A tryptophan on a strand of the target, with a second tryptophan on a nearby helix and charged residues around the pair, marked the site studied here. The target was the Ras-associating domain of human Ras association domain-containing protein 9, and the binder was an antibody Fv.

Target sequence: EEKEIVVWVCQEEKLVCGLTKRTTSADVIQALLEEHEATFGEKRFLLGKPSDYCIIEKWRGSERVLPPLTRILKLWKAWGDEQPNMQFVLVKADA

Starting design: VH: QVQLVQSGAEVKKPGASVKVSCKAFGYTFTDYLMHWVRQAPGQGLEWVGWIDPGDGDTNYAQKFQGRVTMTRDTSISTAYMELSRLRSDDTAVYYCARFKSTPIGLDIWGQGTMVTVSS VL: DIQMTQSPSSVSASVGDRVTIACRASESIGRWLNWYQQRPGKAPQLLIYAADDLQSGVPSRFSGSGSGTDFTLTINSLQPEDFATYYCQQLWDYPLTFGGGTKLEIK

Here is the predicted structure of the unmutated complex.
């Protein structure tokens, strides 16, 4: 039972901690953007609101956009033995 | 010797319930989701849902919501599927299957449990 | 729900033939597509996952291809033990859904 995941943000790994079984993809996006703003302030480069972003899961070049209400720890568990071979990536959704 | 061994065939009347068991051998039961799939005689495969044996969380196909309950007993590495308010079109072989990982899917299946619903 | 359509529903072929079976998804599923073999009276067995990866122990005469909505299973040099029903399954979104099956009969 893991309470943390890695999400790639602009080619940098970010460890997202404090997850619960109810934590959604949208919750993770919010947390990543809040941490980014706390770190960079006026120099932040992740612009826009949380709804402008999504998390994708990537495996061998294949991608799937996660719906905002996806329970991300349950999804992570479903990756099972392939966890080392996949990535979650924060991307700005093209509206 | 990874395997899933299911309980024996059941004959039930309409309106009754059935509970099928699936005992896991040769791997850590709580590490993988357990899916249930059924197959009516002479027909194709239909997904019923899954249980996470680690925490008991479940996900059911909408068709079965309200009639199916999936549980597990981790002390004996056994998953259960209970289907209530049985009707004749629930007659099927019910399979448990281990979900290995997202890309691999259902790699190990139980032998199946025939459930016959007849008056 | 994502509908999976298999064709043909049955096929007759001779030992040594090359057989192809098609599976179409009602929406793009990337490469999240599995193939199962079910011999009469037996549980299904995983043959191919992620559209084109062979499960351990599956003979190399089996191959899969496709992505998006259109997928194929190919059996090269058909053997007597390949007499079975074949199912595709999408793993893109819940509920997980299967194709209607293709029964392969030996002439």
């Amino acid at each position: 039972e893991e309470k943390e995941i890695v999400v790639w943000v602009c080619q940098e790994e970010k460890l997202v901690c404090g997850l619960t079984k109810r934590t959604t993809s949208a919750d993770v996006i919010q947390a990543l953007l809040e941490e980014h703003e706390a770190t960079f302030g006026e120099k932040r480069f992740l612009l826009g609101k949380p709804s402008d972003y999504c998390i994708i899961e990537k495996w061998r070049g294949s991608e799937r956009v996660l719906p905002p209400l996806t329970r991300i720890l349950k999804l992570w568990k479903a990756w099972g033995d392939e966890q080392p071979n996949m990535q979650f990536v924060l991307v700005k959704a093209d509206a | 010797q990874v395997q899933l061994v299911q309980s024996g065939a059941e004959v039930k009347k309409p309106g009754a319930s059935v509970k099928v068991s699936c005992k896991a051998f040769g791997y850590t039961f709580t590490d993988y989701l357990m899916h249930w799939v059924r197959q009516a005689p002479g027909q194709g495969l239909e997904w019923v849902g899954w249980i996470d044996p680690g925490d008991g969380d479940t996900n059911y196909a909408q068709k079965f919501q309200g009639r199916v309950t999936m549980t597990r007993d981790t002390s004996i590495s056994t998953a259960y599927m209970e289907l209530s308010r049985l009707r004749s079109d629930d007659t099927a072989v019910y399979y448990c299957a281990r979900f290995k990982s997202t890309p691999i899917g259902l790699d190990i299946w139980g032998q199946g449990t025939m459930v016959t619903v007849s008056s | 729900d994502i509908q999976m359509t298999q064709s043909p529903s049955s096929v007759s072929a001779s030992v040594g033939d090359r057989v192809t079976i098609a599976c179409r998804a009602s929406e793009s599923i990337g490469r999240w597509l599995n193939w199962y073999q079910q011999r009469p009276g037996k549980a299904p067995q995983l043959l191919i996952y992620a559209a084109d990866d062979l499960q351990s122990g599956v003979p190399s005469r089996f191959s899969g291809s496709g992505s998006g909505t259109d997928f194929t299973l190919t059996i090269n040099s058909l053997q007597p033990e390949d007499f079975a029903t074949y199912y595709c399954q999408q793993l893109w979104d819940y509920p997980l859904t299967f194709g209607g099956g293709t029964k392969l009969e030996i002439k």

All structures and outcomes were computational predictions, untested by experiment. Numbering is sequential along each chain, with H: and L: marking the antibody's heavy and light chains; target residues have no prefix. Each mutant was made from and compared with the reference, the best design so far, and its mutations were kept only if it ranked higher.

## H:Pro103 to Leu

Changing H:Pro103 to Leu in CDR-H3 lowered predicted affinity sharply. The proline had rested against Trp59, Trp79 and Glu82. The mutant could not be placed reliably, so its contacts were unknown; perhaps the branched leucine fitted poorly where the compact ring had been.

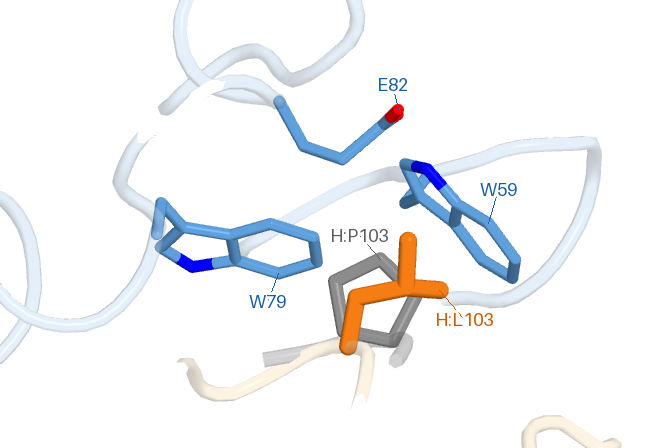
H:Pro103 to Leu, with the old side chain gray, the new one orange, and target residues Trp59, Trp79 and Glu82 blue. These views use one predicted model apiece and draw its polar contacts as dashes; the description keeps to bonds found in a majority of the models.

## L:Trp92 to Gln

With L:Trp92 changed to Gln in CDR-L3, the design underperformed in silico. Glutamine still lay against Arg64 and added a hydrogen bond through its backbone, but heavy-chain contacts with Asp81 and Glu82 were lost. An aromatic face may better suit arginine's flat charged group.

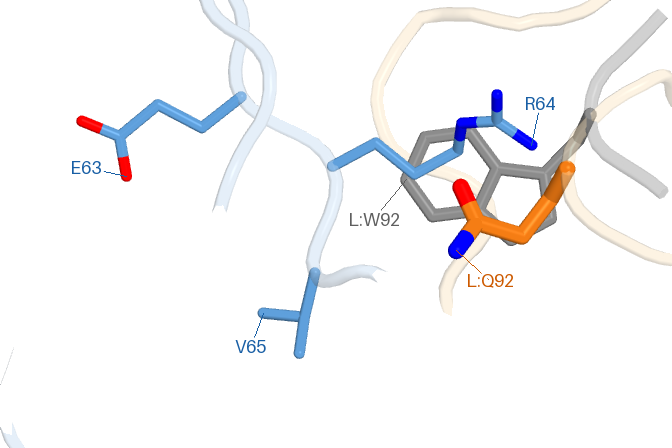
L:Trp92 to Gln beside Glu63, Arg64 and Val65.

## L:Arg31 to Ser

The CDR-L1 mutant L:Arg31 to Ser ranked far lower. Arginine had only grazed Trp59, Arg60 and Ser62, whereas the serine's backbone hydrogen-bonded to Ser62. Elsewhere, the light chain gained salt bridges while the heavy chain lost contacts with Arg71, Ala78 and Asp81, suggesting an unfavorable shift across the interface.

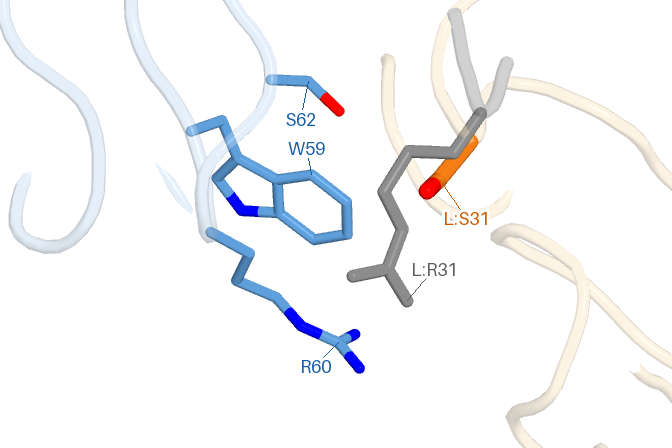
L:Arg31 to Ser near Trp59, Arg60 and Ser62.

## L:Asp53 to Ser

Mutating L:Asp53 to Ser in CDR-L2 left predicted affinity about the same. A hydrogen bond replaced the salt bridge to Arg60, so a neutral polar partner appeared sufficient there.

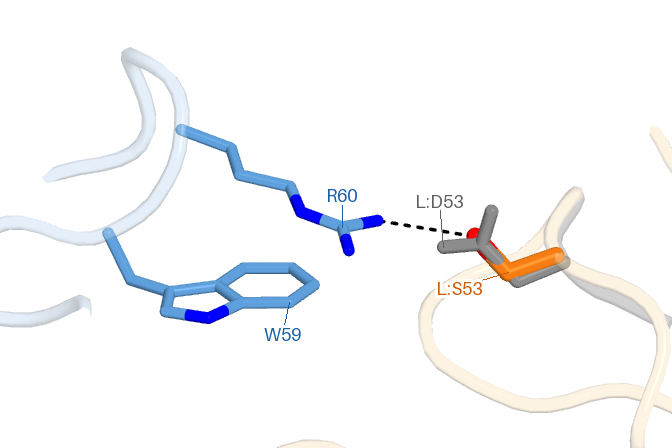
L:Asp53 to Ser with Trp59 and Arg60.

## H:Leu33 to Phe and L:Trp32 to Tyr

Together, H:Leu33 to Phe and L:Trp32 to Tyr outperformed the reference in silico, and both were kept. In CDR-H1, leucine had scarcely reached Ala78, while the larger phenylalanine packed against Lys77. The tyrosine preserved packing with Trp59 and Trp79, touched Ser62 and hydrogen-bonded to Glu57. Either mutation could have outweighed the heavy-chain contacts lost at Asp81 and Glu82.

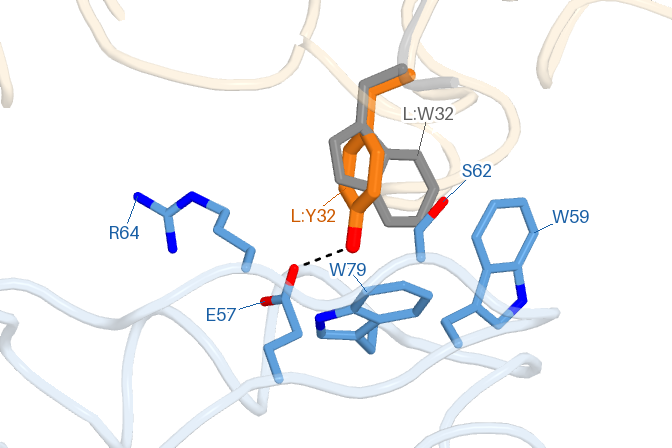
L:Trp32 to Tyr among Glu57, Trp59, Ser62, Arg64 and Trp79.

## H:Asp57 to Gln and H:Thr102 to Tyr

Pairing H:Asp57 to Gln with H:Thr102 to Tyr made little difference to the ranking. In CDR-H2, glutamine traded salt bridges with Arg71 and Lys74 for hydrogen bonds to Lys74 and the Lys21 backbone. In CDR-H3, tyrosine retained the backbone-to-backbone bond with Ala78 and the packing against Trp79.

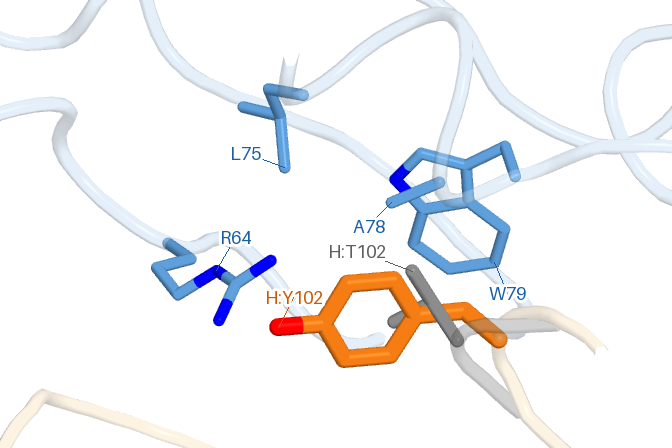
H:Thr102 to Tyr near Arg64, Leu75, Ala78 and Trp79.

## L:Arg31 to Ser and L:Trp92 to Tyr

A mutant carrying L:Arg31 to Ser and L:Trp92 to Tyr ranked about level with the reference. Serine removed a positive charge near Arg60 and added a hydrogen bond to Ser62, while tyrosine maintained the Arg64 contacts. The serine's earlier penalty thus seemed to depend on its surroundings.

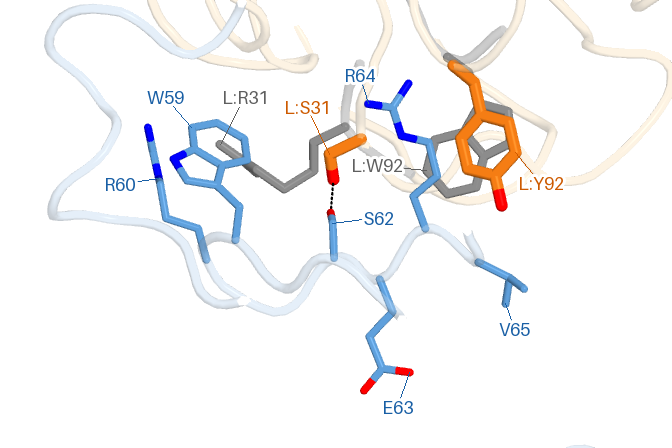
L:Arg31 to Ser and L:Trp92 to Tyr with Trp59, Arg60, Ser62 and Arg64.

## H:Phe33 to Leu and L:Trp92 to Tyr

Predicted affinity was far lower when H:Phe33 to Leu accompanied L:Trp92 to Tyr. The tyrosine held Arg64 and bonded to the Glu63 backbone, but leucine made no lasting contact, and Lys77 also lost H:Thr30 and H:Asp52 as partners. Since the tyrosine had just been tolerated, removing phenylalanine was the likelier cause.

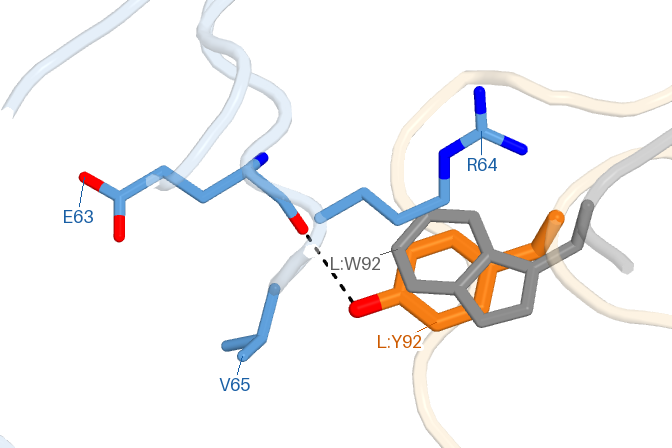
L:Trp92 to Tyr beside Glu63, Arg64 and Val65.

## H:Lys100 to Tyr and L:Trp92 to Tyr

Combining H:Lys100 to Tyr with L:Trp92 to Tyr roughly matched the reference in silico. In CDR-H3, tyrosine packed against and hydrogen-bonded to Asp81, which lysine had only brushed, and L:Tyr92 again engaged Glu63 and Arg64. The extra contacts brought no evident benefit.

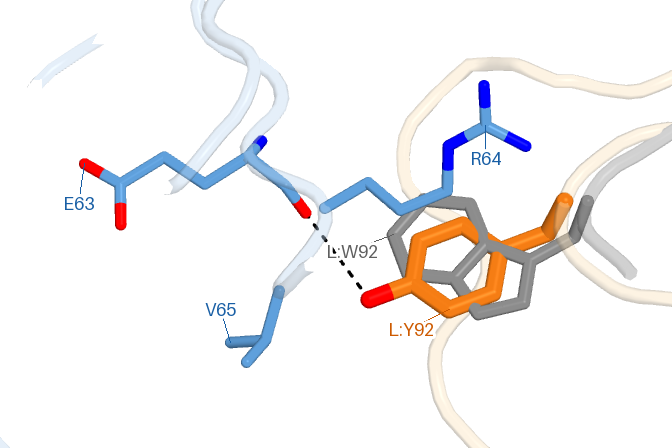
L:Trp92 to Tyr with Glu63, Arg64 and Val65.

## H:Phe99 to Leu and H:Thr102 to Lys

The CDR-H3 mutations H:Phe99 to Leu and H:Thr102 to Lys gave slightly higher predicted affinity and were carried forward. Leucine largely gave up the packing against Ala78. Lysine kept the Ala78 backbone bond and Trp79 contact and formed a salt bridge with Glu57, though it approached the like-charged Arg64. H:Lys100 also paired with Asp81. The new charge pairs plausibly helped, but neither mutation was tested alone.

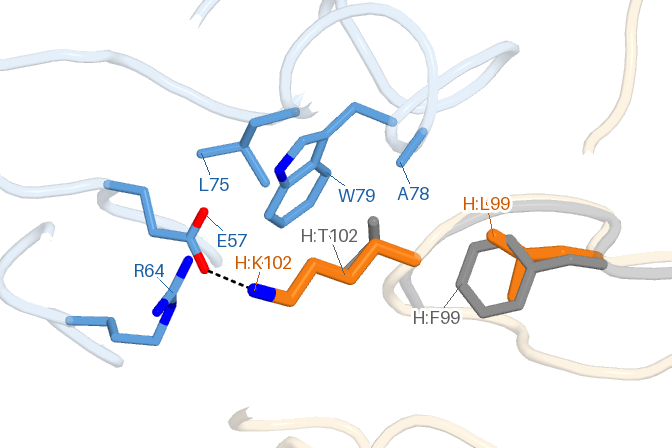
H:Phe99 to Leu and H:Thr102 to Lys among Glu57, Arg64, Ala78 and Trp79.

## H:Pro103 to Met

The ranking hardly moved on changing H:Pro103 to Met. Methionine covered both target tryptophans but lost Glu82, and H:Lys102 parted from Glu57. An unbranched chain may have fitted more easily than leucine, although the surrounding loop had also changed since that mutant.

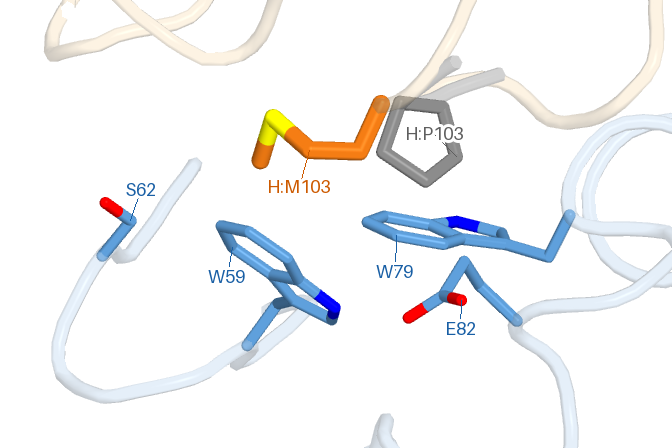
H:Pro103 to Met near Trp59, Ser62, Trp79 and Glu82.

## H:Ser101 to Asn

H:Ser101 to Asn had little effect on predicted affinity. Serine had skimmed Ala78, Trp79 and Glu82; asparagine leaned against Trp79 and hydrogen-bonded to Asp81. Lost light-chain contacts with Trp59 and Ser62 may have offset these gains.

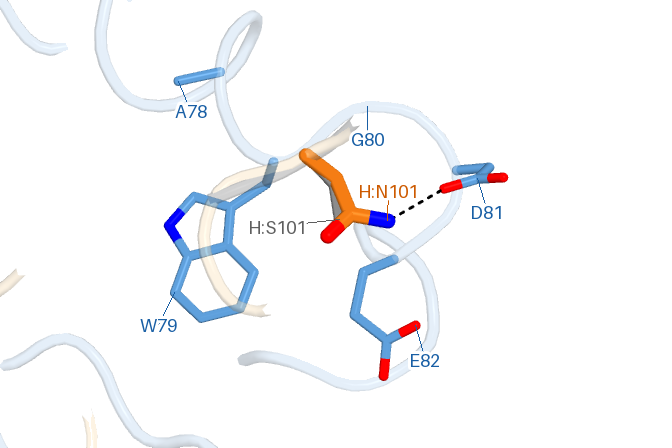
H:Ser101 to Asn with Ala78, Trp79, Asp81 and Glu82.

## L:Tyr32 to Trp

Reverting L:Tyr32 to Trp produced a near tie in silico. The hydrogen bond to Glu57 disappeared, but packing against both tryptophans remained. Either ring seemed adequate, pointing to H:Phe33 as the likelier source of the earlier joint gain.

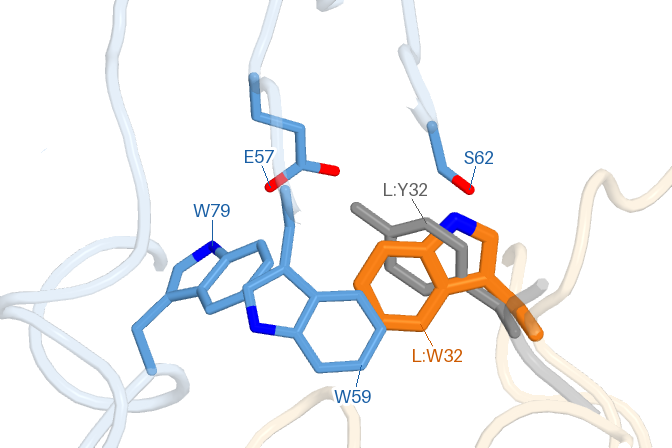
L:Tyr32 to Trp among Glu57, Trp59, Ser62 and Trp79.

## H:Leu99 to Ala

The mutant H:Leu99 to Ala ranked slightly higher and became the reference. Leucine had made only a glancing contact with Ala78, and alanine made no consistent one. The benefit was probably indirect: a smaller residue may have let the loops settle, as H:Tyr32 gained Asp81 and H:Lys102 shifted from Trp79 to Leu75.

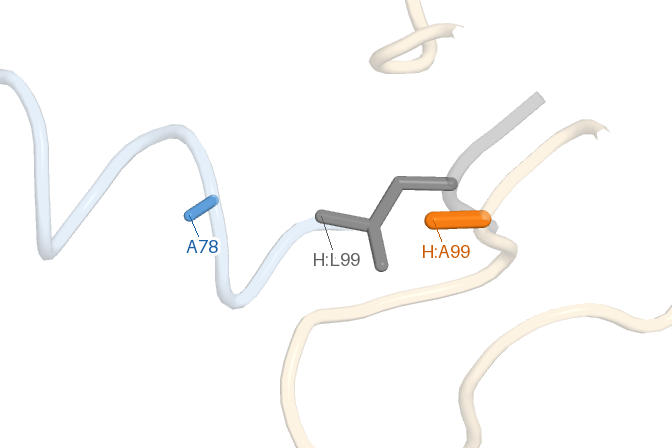
H:Leu99 to Ala near Ala78.

## H:Ile104 to Lys

Predicted affinity held about steady with H:Ile104 changed to Lys. This CDR-H3 position kept its packing against Glu82 and gained salt bridges to Asp81 and Glu82. However, H:Tyr32 lost Asp81 and H:Asp57 lost Arg71, possibly cancelling the benefit.

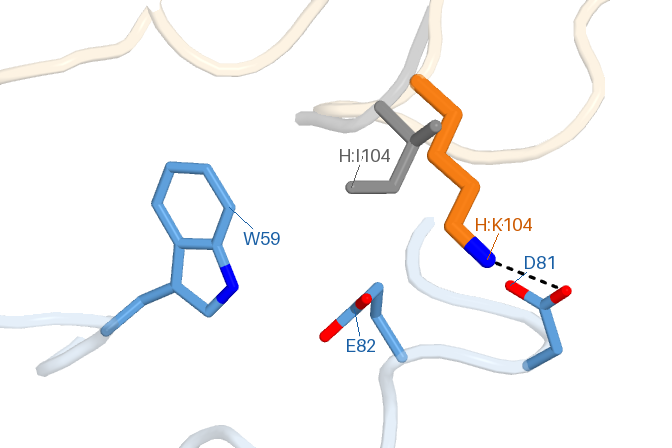
H:Ile104 to Lys with Trp59, Asp81 and Glu82.

## H:Asp52 to Trp and L:Asp53 to Glu

The combination of H:Asp52 to Trp and L:Asp53 to Glu underperformed in silico. Glutamate preserved the Arg60 salt bridge. In CDR-H2, tryptophan lay against Lys74 and Lys77 but could not replace the salt bridges to them, and H:Phe33 lost its hold on Lys77. The heavy-chain mutation was therefore the more probable cause.

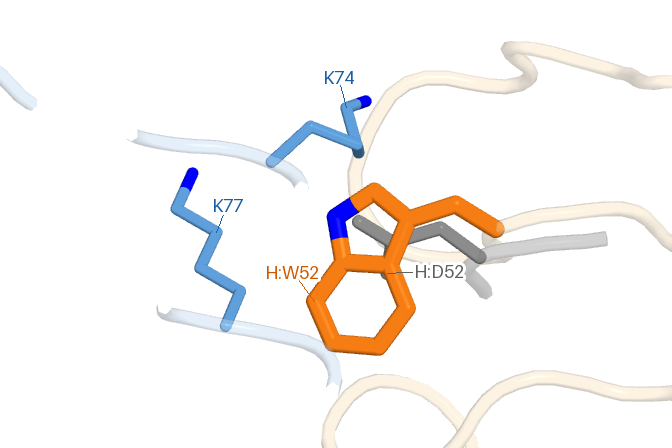
H:Asp52 to Trp beside Lys74 and Lys77.

## H:Asp52 to Gln and H:Gly54 to Gln

Changing H:Asp52 to Gln and H:Gly54 to Gln lowered predicted affinity. H:Gln52 hydrogen-bonded to Lys74, and H:Gln54 to Lys77, which glycine had hardly reached. These neutral bonds apparently substituted poorly for the aspartate's salt bridges, although losing a flexible glycine may also have mattered.

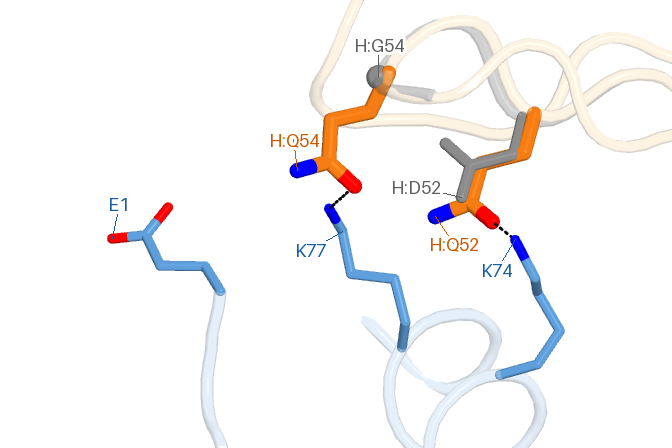
H:Asp52 to Gln and H:Gly54 to Gln with Glu1, Lys74 and Lys77.

## The resulting design

The best design was the reference established by H:Leu99 to Ala. It differed from the start by H:Leu33 to Phe, H:Phe99 to Ala, H:Thr102 to Lys and L:Trp32 to Tyr, and its predicted affinity was far higher.

Final design: VH: QVQLVQSGAEVKKPGASVKVSCKAFGYTFTDYFMHWVRQAPGQGLEWVGWIDPGDGDTNYAQKFQGRVTMTRDTSISTAYMELSRLRSDDTAVYYCARAKSKPIGLDIWGQGTMVTVSS VL: DIQMTQSPSSVSASVGDRVTIACRASESIGRYLNWYQQRPGKAPQLLIYAADDLQSGVPSRFSGSGSGTDFTLTINSLQPEDFATYYCQQLWDYPLTFGGGTKLEIK

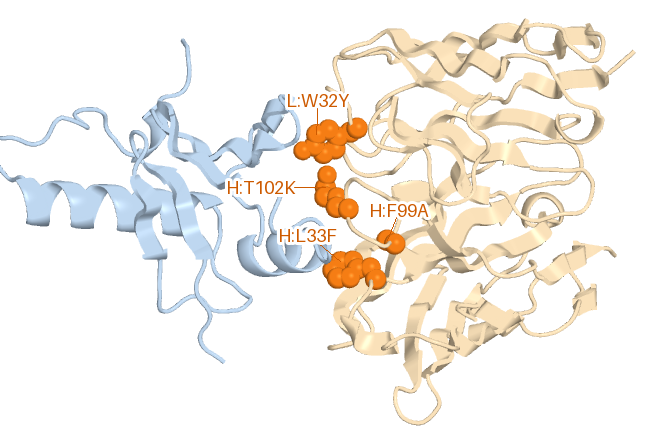
The final complex, with the target pale blue, the binder pale orange and side chains differing from the start shown as orange spheres.

At the helical lysines Lys74 and Lys77, the predictions favored an aromatic ring at H:33 and an acid at H:52, presumably matching the lysines' hydrocarbon stems and charged tips. H:Asp55 and H:Asp57 completed that acidic patch, though the latter appeared replaceable. Trp59 and Trp79 were well served by proline or methionine at H:103 and tyrosine or tryptophan at L:32, and Arg64 by an aromatic at L:92. A smaller advantage went to alanine at H:99 and possibly to lysine at H:102, which reached Glu57 while its backbone held Ala78.

The predictions argued against removing the acid at H:52 or the rings at H:33 and L:92, and, at least in the starting background, against leucine at H:103 or serine at L:31. New polar contacts from H:100, H:101 or H:104 to Asp81 and Glu82 brought no clear predicted gain.